Shaping an antibody against a thioredoxin-like protein

A tyrosine flanked by two prolines marks a surface loop of the target, a thioredoxin-like fold domain-containing protein from Candidatus Hadarchaeia. All structures and outcomes described here are computed, and none has been tested experimentally.

The target sequence is: MADVRIEVFVAWPPTSQCKKLIDTVKKVVAEFGERIEVDIYYRGQPYPVEPTAGFIAARKTLFIPAILVDGKVLAEKELPTEETLREVIKNKLGVFT

The starting antibody Fv is: VH: DVQLQESGPSLVKPSQTLSLTCSVTGDIFYDSYWSWIRKFPGNRLEYMGYVNIDGNIVYNPSLKSRISITRDTSKNQYYLDLNSVTTEDTATYYCANGQDNYWGQGTLVTVSA VL: DIVLTQSPATLSVTPGNSVSLSCRASQSLGSRFHWYQQKSHESPRLLIKFISSLNSGIPSRFSGSGSGTDFTLSINSVETEDFGMYFCQQTYGYPFTFGGGTKLEIK

This is the structural model for those sequences.
């Protein structure tokens, strides 16, 4: 069971910024193994899994690309840094440096 | 609330084009996909295809040579054209919002000489 | 196309008893599997989304389970309003497909 859930909302076909967000998420999540679930939603496409209630509540006003962590918007339109994403995940997992 | 309603002729002759309109009203999530589904006599359901807000379209391959799904975002309408119909196209036709699962009431289209 | 095979074709039940409906897929679907109900003269109604998630407004006597290729819809203590057609659907691959349906009828 994953301890943290990341949702990524991007254009279809993805723009360069959308691809960059996806790549950033994949890179950072790899540091935490199976503890992180990542679900990618493409605009106007069927969802692969049931979205969180937080995504459903935000989706009408959300700017693409967007990323949510445990159903809360972390960033939209502009990409988070790898450091920001890593620190958010660490805090969610209870991992302190 | 969201409402979808199908409209168009209930009787179409063989070899003609079946044309239907789906009208959408209410507070809607537009970044969705908009589907046509039909139910044949004998309760078999067939997914015909969808269009999304960006104009991307997916058709059932079995219908690809005969089907056209289009939209008019200014009217909140989307359309089904099915060419060269036969009596085997007799069915109840539904439009649906795929992301949130809103369905129209359905419209029976009979293909008969 | 991904084939969904529903069984039984007809299921007769006395109100108050519990039933299970089966749907088998010709390939693994991940979680992109859903259950619909259709009563006479009505549009299909989504009951269960993503295998086991109850749709808003659906009574808790409905539940879904399964994985891979084998999926089950369960109705605990069937009520008279539950009689009608039940369809499974996959959204894993194009074209999306439905099962052939199970008719739930009064015994």
């Amino acid at each position: 069971m994953a301890d943290v859930r990341i949702e990524v909302f991007v254009a279809w076909p993805p723009t360069s910024q959308c691809k960059k967000l996806i790549d950033t998420v994949k890179k950072v999540v790899a540091e935490f193994g199976e503890r992180i679930e990542v679900d990618i939603y493409y605009r106007g496409q069927p969802y692969p899994v049931e979205p969180t209630a937080g995504f459903i509540a935000a989706r009408k006003t959300l700017f693409i690309p967007a990323i949510l962590v445990d159903g809360k918007v972390l960033a939209e339109k502009e990409l988070p840094t790898e450091e920001t994403l890593r620190e958010v995940i660490k805090n969610k997992l209870g991992v302190f440096t | 609330d969201v409402q979808l309603q199908e409209s168009g002729p209930s009787l179409v002759k063989p070899s003609q084009t079946l044309s239907l309109t789906c009208s959408v009203t209410g507070d809607i999530f537009y970044d969705s996909y908009w589907s046509w589904i039909r139910k044949f006599p004998g309760n078999r359901l067939e997914y015909m295809g969808y269009v999304n807000i960006d104009g991307n379209i997916v058709y059932n391959p079995s219908l690809k040579s005969r089907i056209s799904i289009t939209r008019d975002t200014s009217k909140n309408q989307y359309y089904l054209d099915l060419n060269s119909v036969t009596t085997e196209d007799t069915a109840t036709y539904y439009c649906a919002n795929g992301q949130d699962n809103y369905w129209g009431q359905g419209t029976l289209v009979t293909v008969s000489a | 196309d991904i084939v969904l095979t529903q069984s039984p074709a007809t299921l007769s039940v006395t109100p108050g008893n519990s039933v299970s409906l089966s749907c088998r897929a010709s390939q693994s679907l991940g979680s992109r599997f859903h259950w619909y109900q259709q009563k006479s003269h009505e549009s299909p109604r989504l009951l269960i989304k993503f295998i086991s998630s109850l749709n808003s407004g659906i009574p808790s006597r409905f539940s879904g389970s399964g994985s891979g290729t084998d999926f089950t819809l369960s109705i605990n203590s069937v009520e008279t309003e539950d009689f009608g057609m039940y369809f499974c659907q996959q959204t894993y691959g194009y074209p999306f497909t439905f099962g052939g349906g199970t008719k739930l009828e009064i015994k």

Numbering is sequential along each chain; H: and L: mark the binder's heavy and light chains, and target residues have no prefix. The tyrosine, Y47, lies in a loop that includes R43 to P51. The heavy chain meets the first half of this stretch and the basic pair R59 and K60, while the light chain mainly covers the second half.

The first trial changes F to L at position H:29, D to Q at H:100 and S to W at L:53. H:F29 rests against R59 and K60, H:D100 forms a salt bridge with R59, and L:S53 hydrogen-bonds to E50. The variant's predicted affinity, set against the starting design, comes out far behind. No reliable pose emerges. Tryptophan may be too bulky beside E50, but the changes cannot be separated.

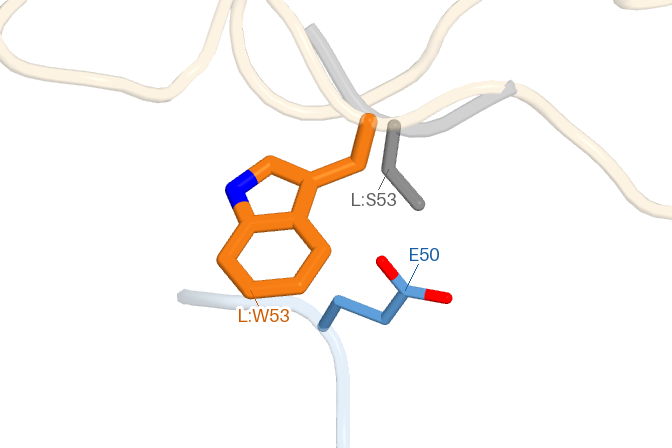
S to W at L:53 near E50, overlaid on the earlier pose, with the old side chain gray, the new one orange and target residues blue. Each close-up shows one of several predicted models, with close polar atoms joined by dashes; some don't hold up in repeat predictions, and the text doesn't count them.

The second trial combines F to L at H:29 with D to S at H:31 and N to R at H:56. H:D31 pairs with R43, and H:N56 grazes W12. So changed, the binder is expected to bind far less strongly, and the start remains the working design. The pose is again uncertain; removing an acid and adding a base plausibly suits this basic surface poorly.

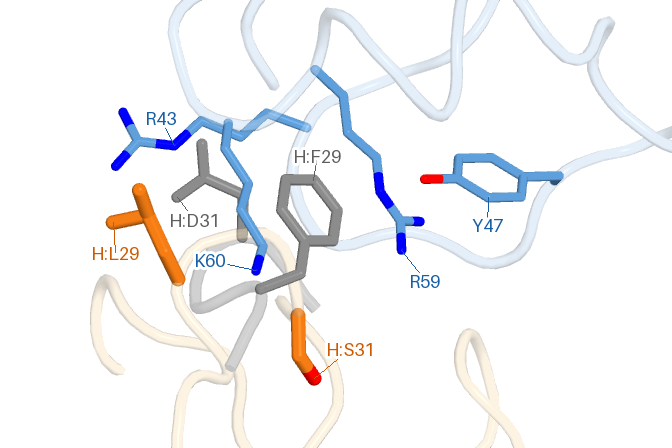
F to L at H:29 and D to S at H:31, overlaid on the earlier pose, with R43, Y47, R59 and K60.

Next come S to D at H:32, N to Y at H:56 and Q to H at H:99. The first two residues skim G44 and W12 respectively, while H:Q99, in CDR-H3, hydrogen-bonds to the Q45 backbone and leans on Y47. When these changes are introduced, predicted binding improves, and the variant becomes the working design. H:Y56 covers W12 and Q45, and H:H99 adds P46 to the glutamine's contacts. H:D31 trades its R43 salt bridge for R59 and gains F9 and the G44 backbone, although bridges to K60 and E50 lapse. The new rings may together fit the site more closely.

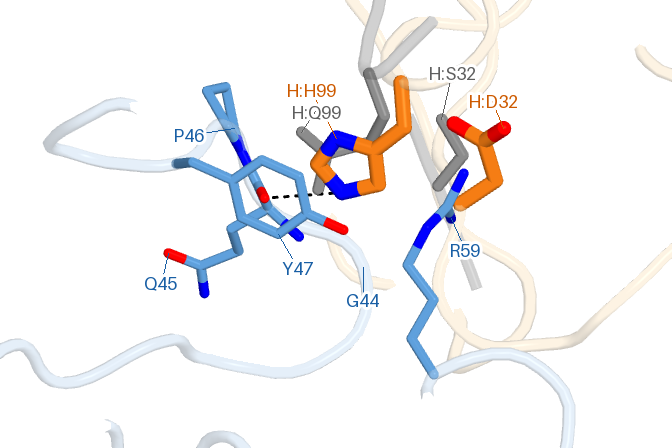
Q to H at H:99 and S to D at H:32, with G44 to Y47 and R59.

The fourth trial changes F to N at H:29, which lies against K60, and Y to I at L:94, which has no stable target contact. In this model, the pair appears to leave the binder better at binding, and both are kept. H:N29 still touches K60, while H:H99 gains a hydrogen bond to Y47 and loses P46, and the H:D31 bridge to R59 opens. These shifts do not clearly explain the gain.

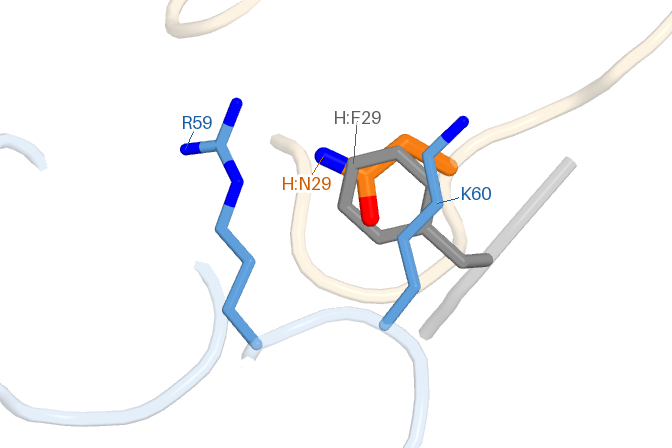
F to N at H:29, with R59 and K60.

The fifth trial changes N to S at H:29, beside K60, and Y to S at H:56, over W12 and Q45. Computed affinity comes out about even, so the working design stands. H:S29 keeps K60 and hydrogen-bonds to R59, and salt bridges form to both, perhaps offsetting the packing that the small H:S56 gives up.

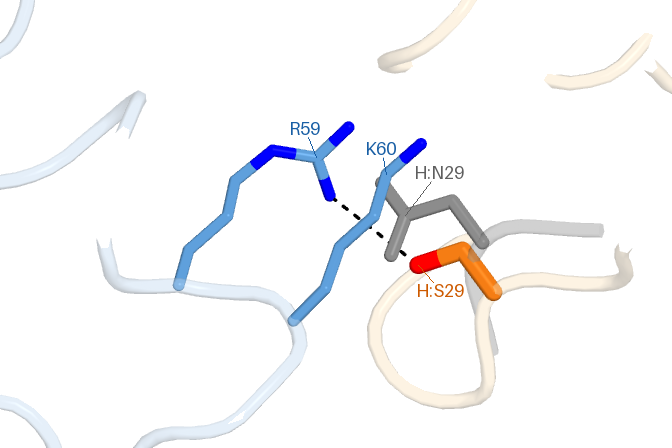
N to S at H:29, with R59 and K60.

The sixth trial changes D to L at both H:27 and H:54, acids that currently pair with K60 and R43 respectively. With these changes, the binder is predicted to bind less strongly. Neither leucine holds a target contact, which suggests that at least one of the charge pairs is useful.

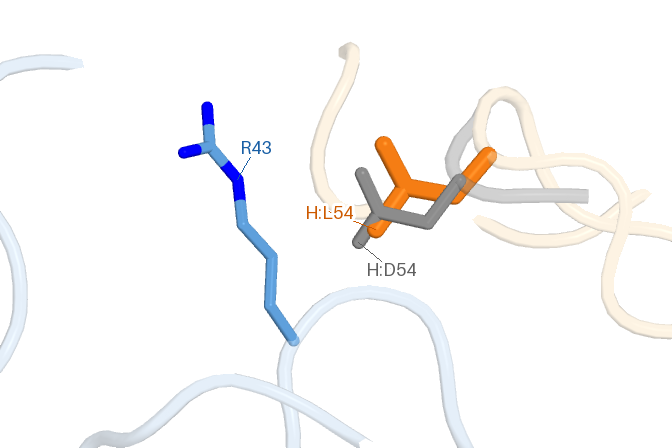
D to L at H:54, with R43.

The seventh trial changes H to S at H:99, which engages Q45 and Y47, and R to K at L:32, which lies on P48 and bonds to its backbone. When both enter the working design, modelled binding is greatly weakened. The serine bonds to R59 instead of the loop, and the lysine touches P48 without the hydrogen bond. A looser hold on the central loop is the likely cause.

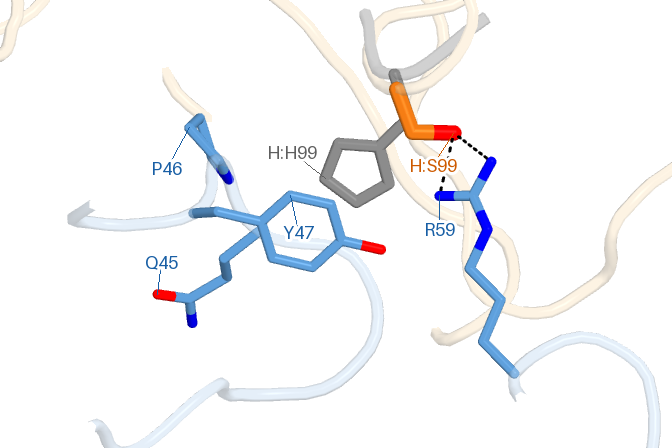
H to S at H:99, with Q45, P46, Y47 and R59.

The eighth trial changes Y to K at H:50, H to R at H:99 and F to W at L:50. The old residues cover, in order, P46, then Q45 and Y47, then V49 and E50. In the model, this appears to leave the binder far worse at binding. It finds no dependable placement, possibly because two long cations and a larger ring crowd the loop.

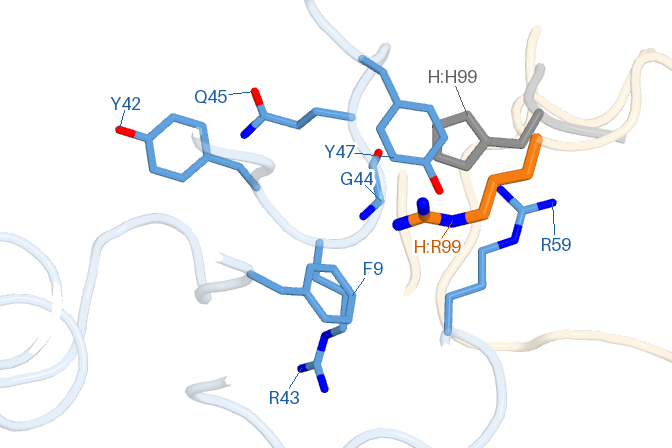
H to R at H:99, overlaid on the earlier pose, with target residues including Q45, Y47 and R59.

The ninth trial changes D to Y at H:31, which touches F9 and R43 and bonds to G44 and Y47, and F to V at L:50, over V49 and E50. Predicted affinity falls far behind the working design's. The pose is unresolved; lost polar contacts, a lost aromatic face or both could be responsible.

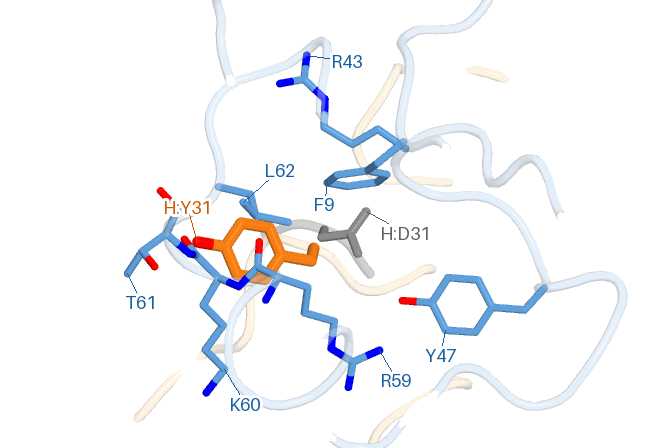
D to Y at H:31, overlaid on the earlier pose, with F9, R43, Y47 and R59 to L62.

The tenth trial changes D to Q at H:100, N to G at H:101 and F to L at L:96. H:D100 pairs with R59, H:N101 makes no lasting target contact, and L:F96 sits on P46. Thus altered, the binder is expected to bind more strongly, and all three changes are carried forward. H:Q100 and L:L96 only brush their partners, H:G101 has none, and L:R32 loses its bond to P48. However, H:Y30 now settles against R43 and K60 and bonds to the R59 backbone. The benefit may therefore be indirect, through a reseating of CDR-H1.

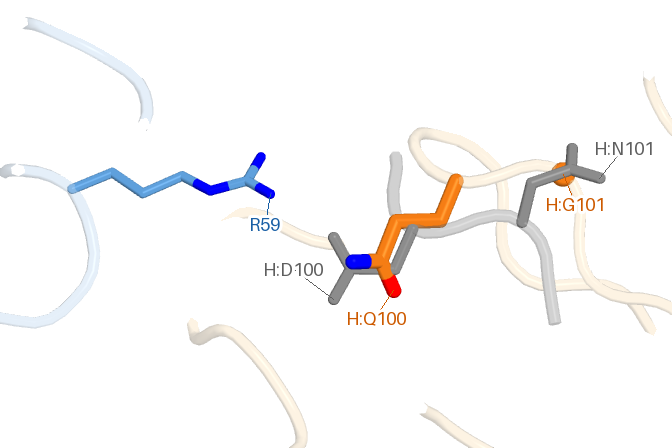
D to Q at H:100 and N to G at H:101, with R59.

The eleventh trial changes Y to N at H:33, Y to L at H:50 and F to L at L:50. H:Y33 spans G44 to P46, H:Y50 meets P46, and L:F50 covers Y47, V49 and E50. Once these changes are made, predicted binding is sharply weakened. No trustworthy pose remains, probably because smaller side chains cannot replace the broad rings lining the loop.

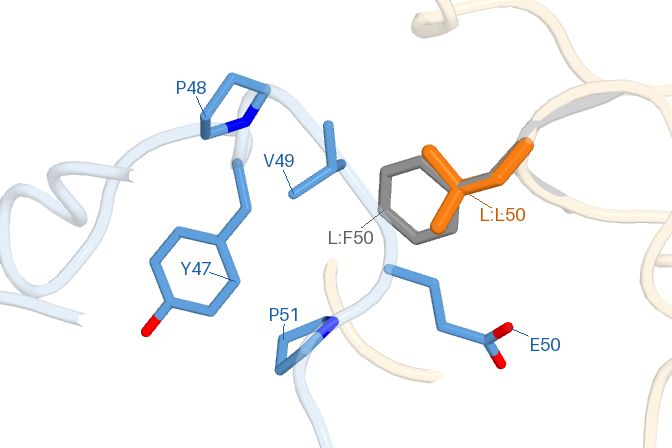
F to L at L:50, overlaid on the earlier pose, with Y47 to P51.

The twelfth trial changes N to R at H:29, Y to R at H:33 and Y to F at H:56. H:N29 hydrogen-bonds to K60, H:Y33 lines the loop, and H:Y56 hydrogen-bonds to W12. The modelled binder appears much worse at binding. Its placement is uncertain, and repulsion between the new arginines and the basic site is one plausible reason.

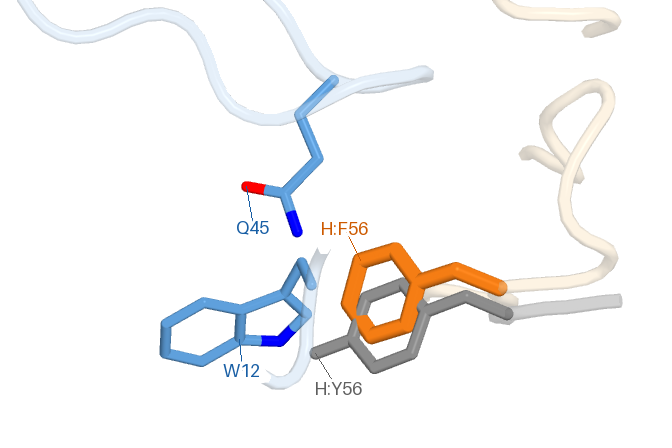
Y to F at H:56, overlaid on the earlier pose, with W12 and Q45.

The thirteenth trial changes D to W at H:27, the charge partner of K60, Y to F at H:33, along G44 to P46, and Y to M at H:56, against W12. Computed affinity comes out behind. H:F33 preserves the tyrosine's contacts, whereas H:W27 and H:M56 offer packing without the former polar bonds. H:Y30 also lets go of R43 and the R59 backbone, so the cost seems likelier to lie outside H:33.

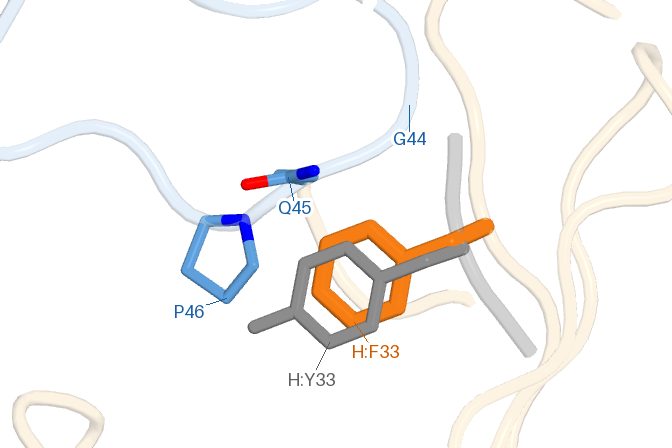
Y to F at H:33, with G44, Q45 and P46.

The fourteenth trial changes H to N at H:99, against Q45 to Y47, S to T at L:31, against V49, and S to R at L:53, bonded to E50. This binder is predicted to bind less strongly. H:N99 and L:T31 both bond to the loop backbone, but H:N99 misses P46, L:R53 merely rests on E50, and H:Y30 loses much of its hold. The added hydrogen bonds apparently do not compensate.

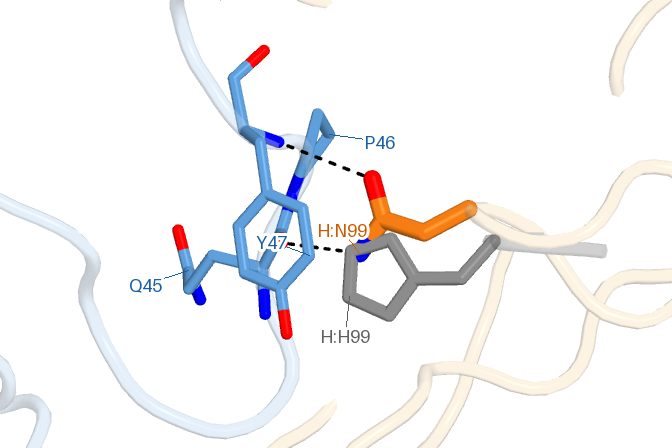
H to N at H:99, with Q45, P46 and Y47.

The fifteenth trial changes H to R at H:99 and F to Y at L:50, two residues that both touch Y47. When they are introduced, modelled binding is weakened. The arginine keeps Q45 and Y47 but brings its positive charge near R59, and the tyrosine keeps V49 and E50 but loses Y47. Either effect could account for the decline.

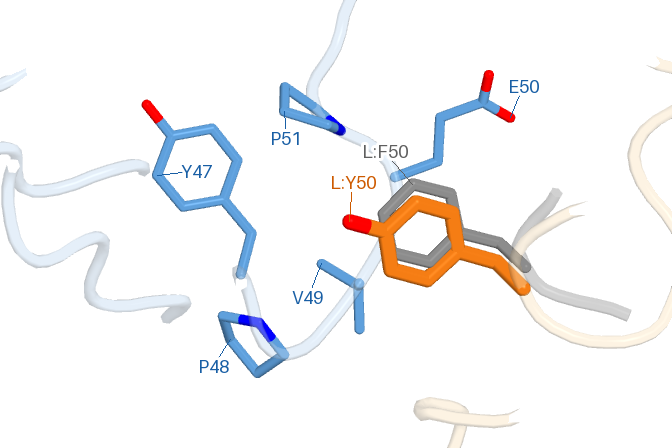
F to Y at L:50, with Y47 to P51.

The sixteenth trial changes Y to A at H:33, over G44 to P46, together with S to R at L:31 and F to M at L:50, both next to V49. In this model, the binder appears far worse at binding. It has no settled pose, consistent with the loop needing aromatic support, although the arginine may also interfere.

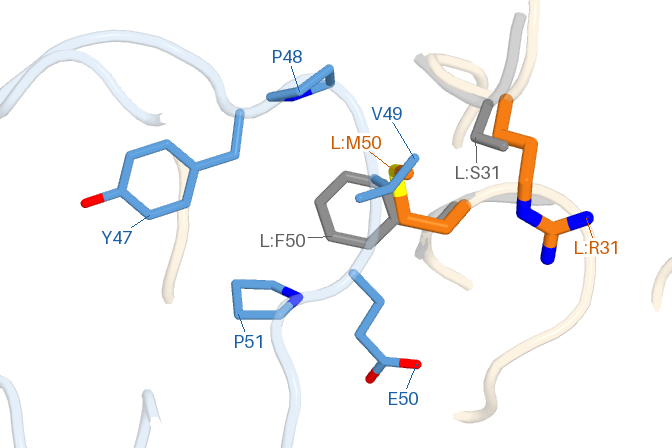
F to M at L:50 and S to R at L:31, overlaid on the earlier pose, with Y47 to P51.

The seventeenth trial changes Y to F at H:30, S to V at L:31 and R to W at L:32. H:Y30 nestles among F9, R43, R59 and K60 and bonds to the backbone of R59 and L62; the light-chain pair touches V49 and P48. Predicted affinity comes out far behind, without a reliable pose. Losing the hydroxyl may break those backbone bonds, or the tryptophan may crowd P48.

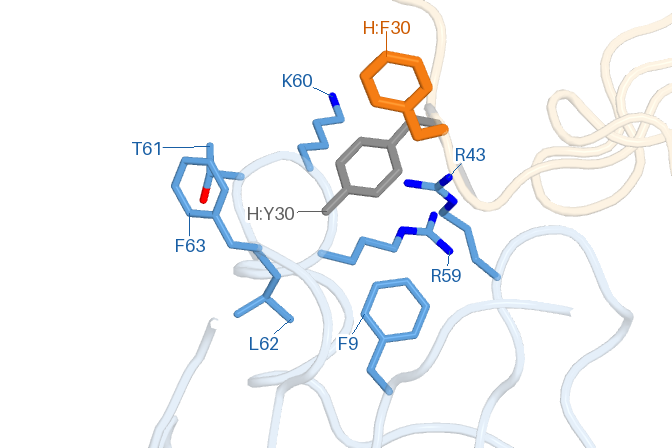
Y to F at H:30, overlaid on the earlier pose, with F9, R43 and R59 to F63.

The best design is that of the tenth trial, predicted to bind far better than the start and with a confidently modelled interface. It carries H:N29, H:D32, H:Y56, H:H99, H:Q100, H:G101, L:I94 and L:L96.

Its sequence is: VH: DVQLQESGPSLVKPSQTLSLTCSVTGDINYDDYWSWIRKFPGNRLEYMGYVNIDGYIVYNPSLKSRISITRDTSKNQYYLDLNSVTTEDTATYYCANGHQGYWGQGTLVTVSA VL: DIVLTQSPATLSVTPGNSVSLSCRASQSLGSRFHWYQQKSHESPRLLIKFISSLNSGIPSRFSGSGSGTDFTLSINSVETEDFGMYFCQQTYGIPLTFGGGTKLEIK

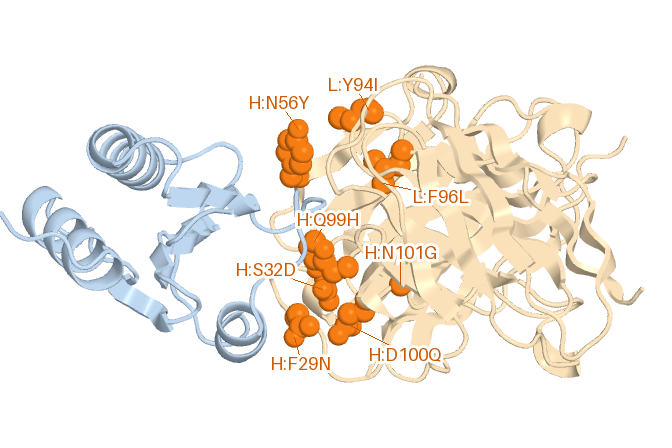
The whole final complex, with the target pale blue, the binder pale orange and side chains that differ from the start as orange spheres.

The predictions favor a binder that lines the Y47 loop with rings: an aromatic residue at H:33, tyrosine at H:50, phenylalanine at L:50, and histidine at H:99, which both packs and bonds to the Q45 backbone. Around this core they favor tyrosine at H:30, reaching the backbone of R59 and L62, and acids at H:27, H:31 and H:54, facing K60, R59 and R43. Small polar residues suit H:29 and L:53, H:56 allows some latitude, and H:100 need not be acidic. Since every trial combines changes, these individual preferences remain inferences. The predictions argue against stripping rings from around the loop, replacing the paired CDR-H1 and CDR-H2 acids with hydrophobic residues, placing tryptophan at the light-chain contacts, and adding positive charge near R43, R59 and K60.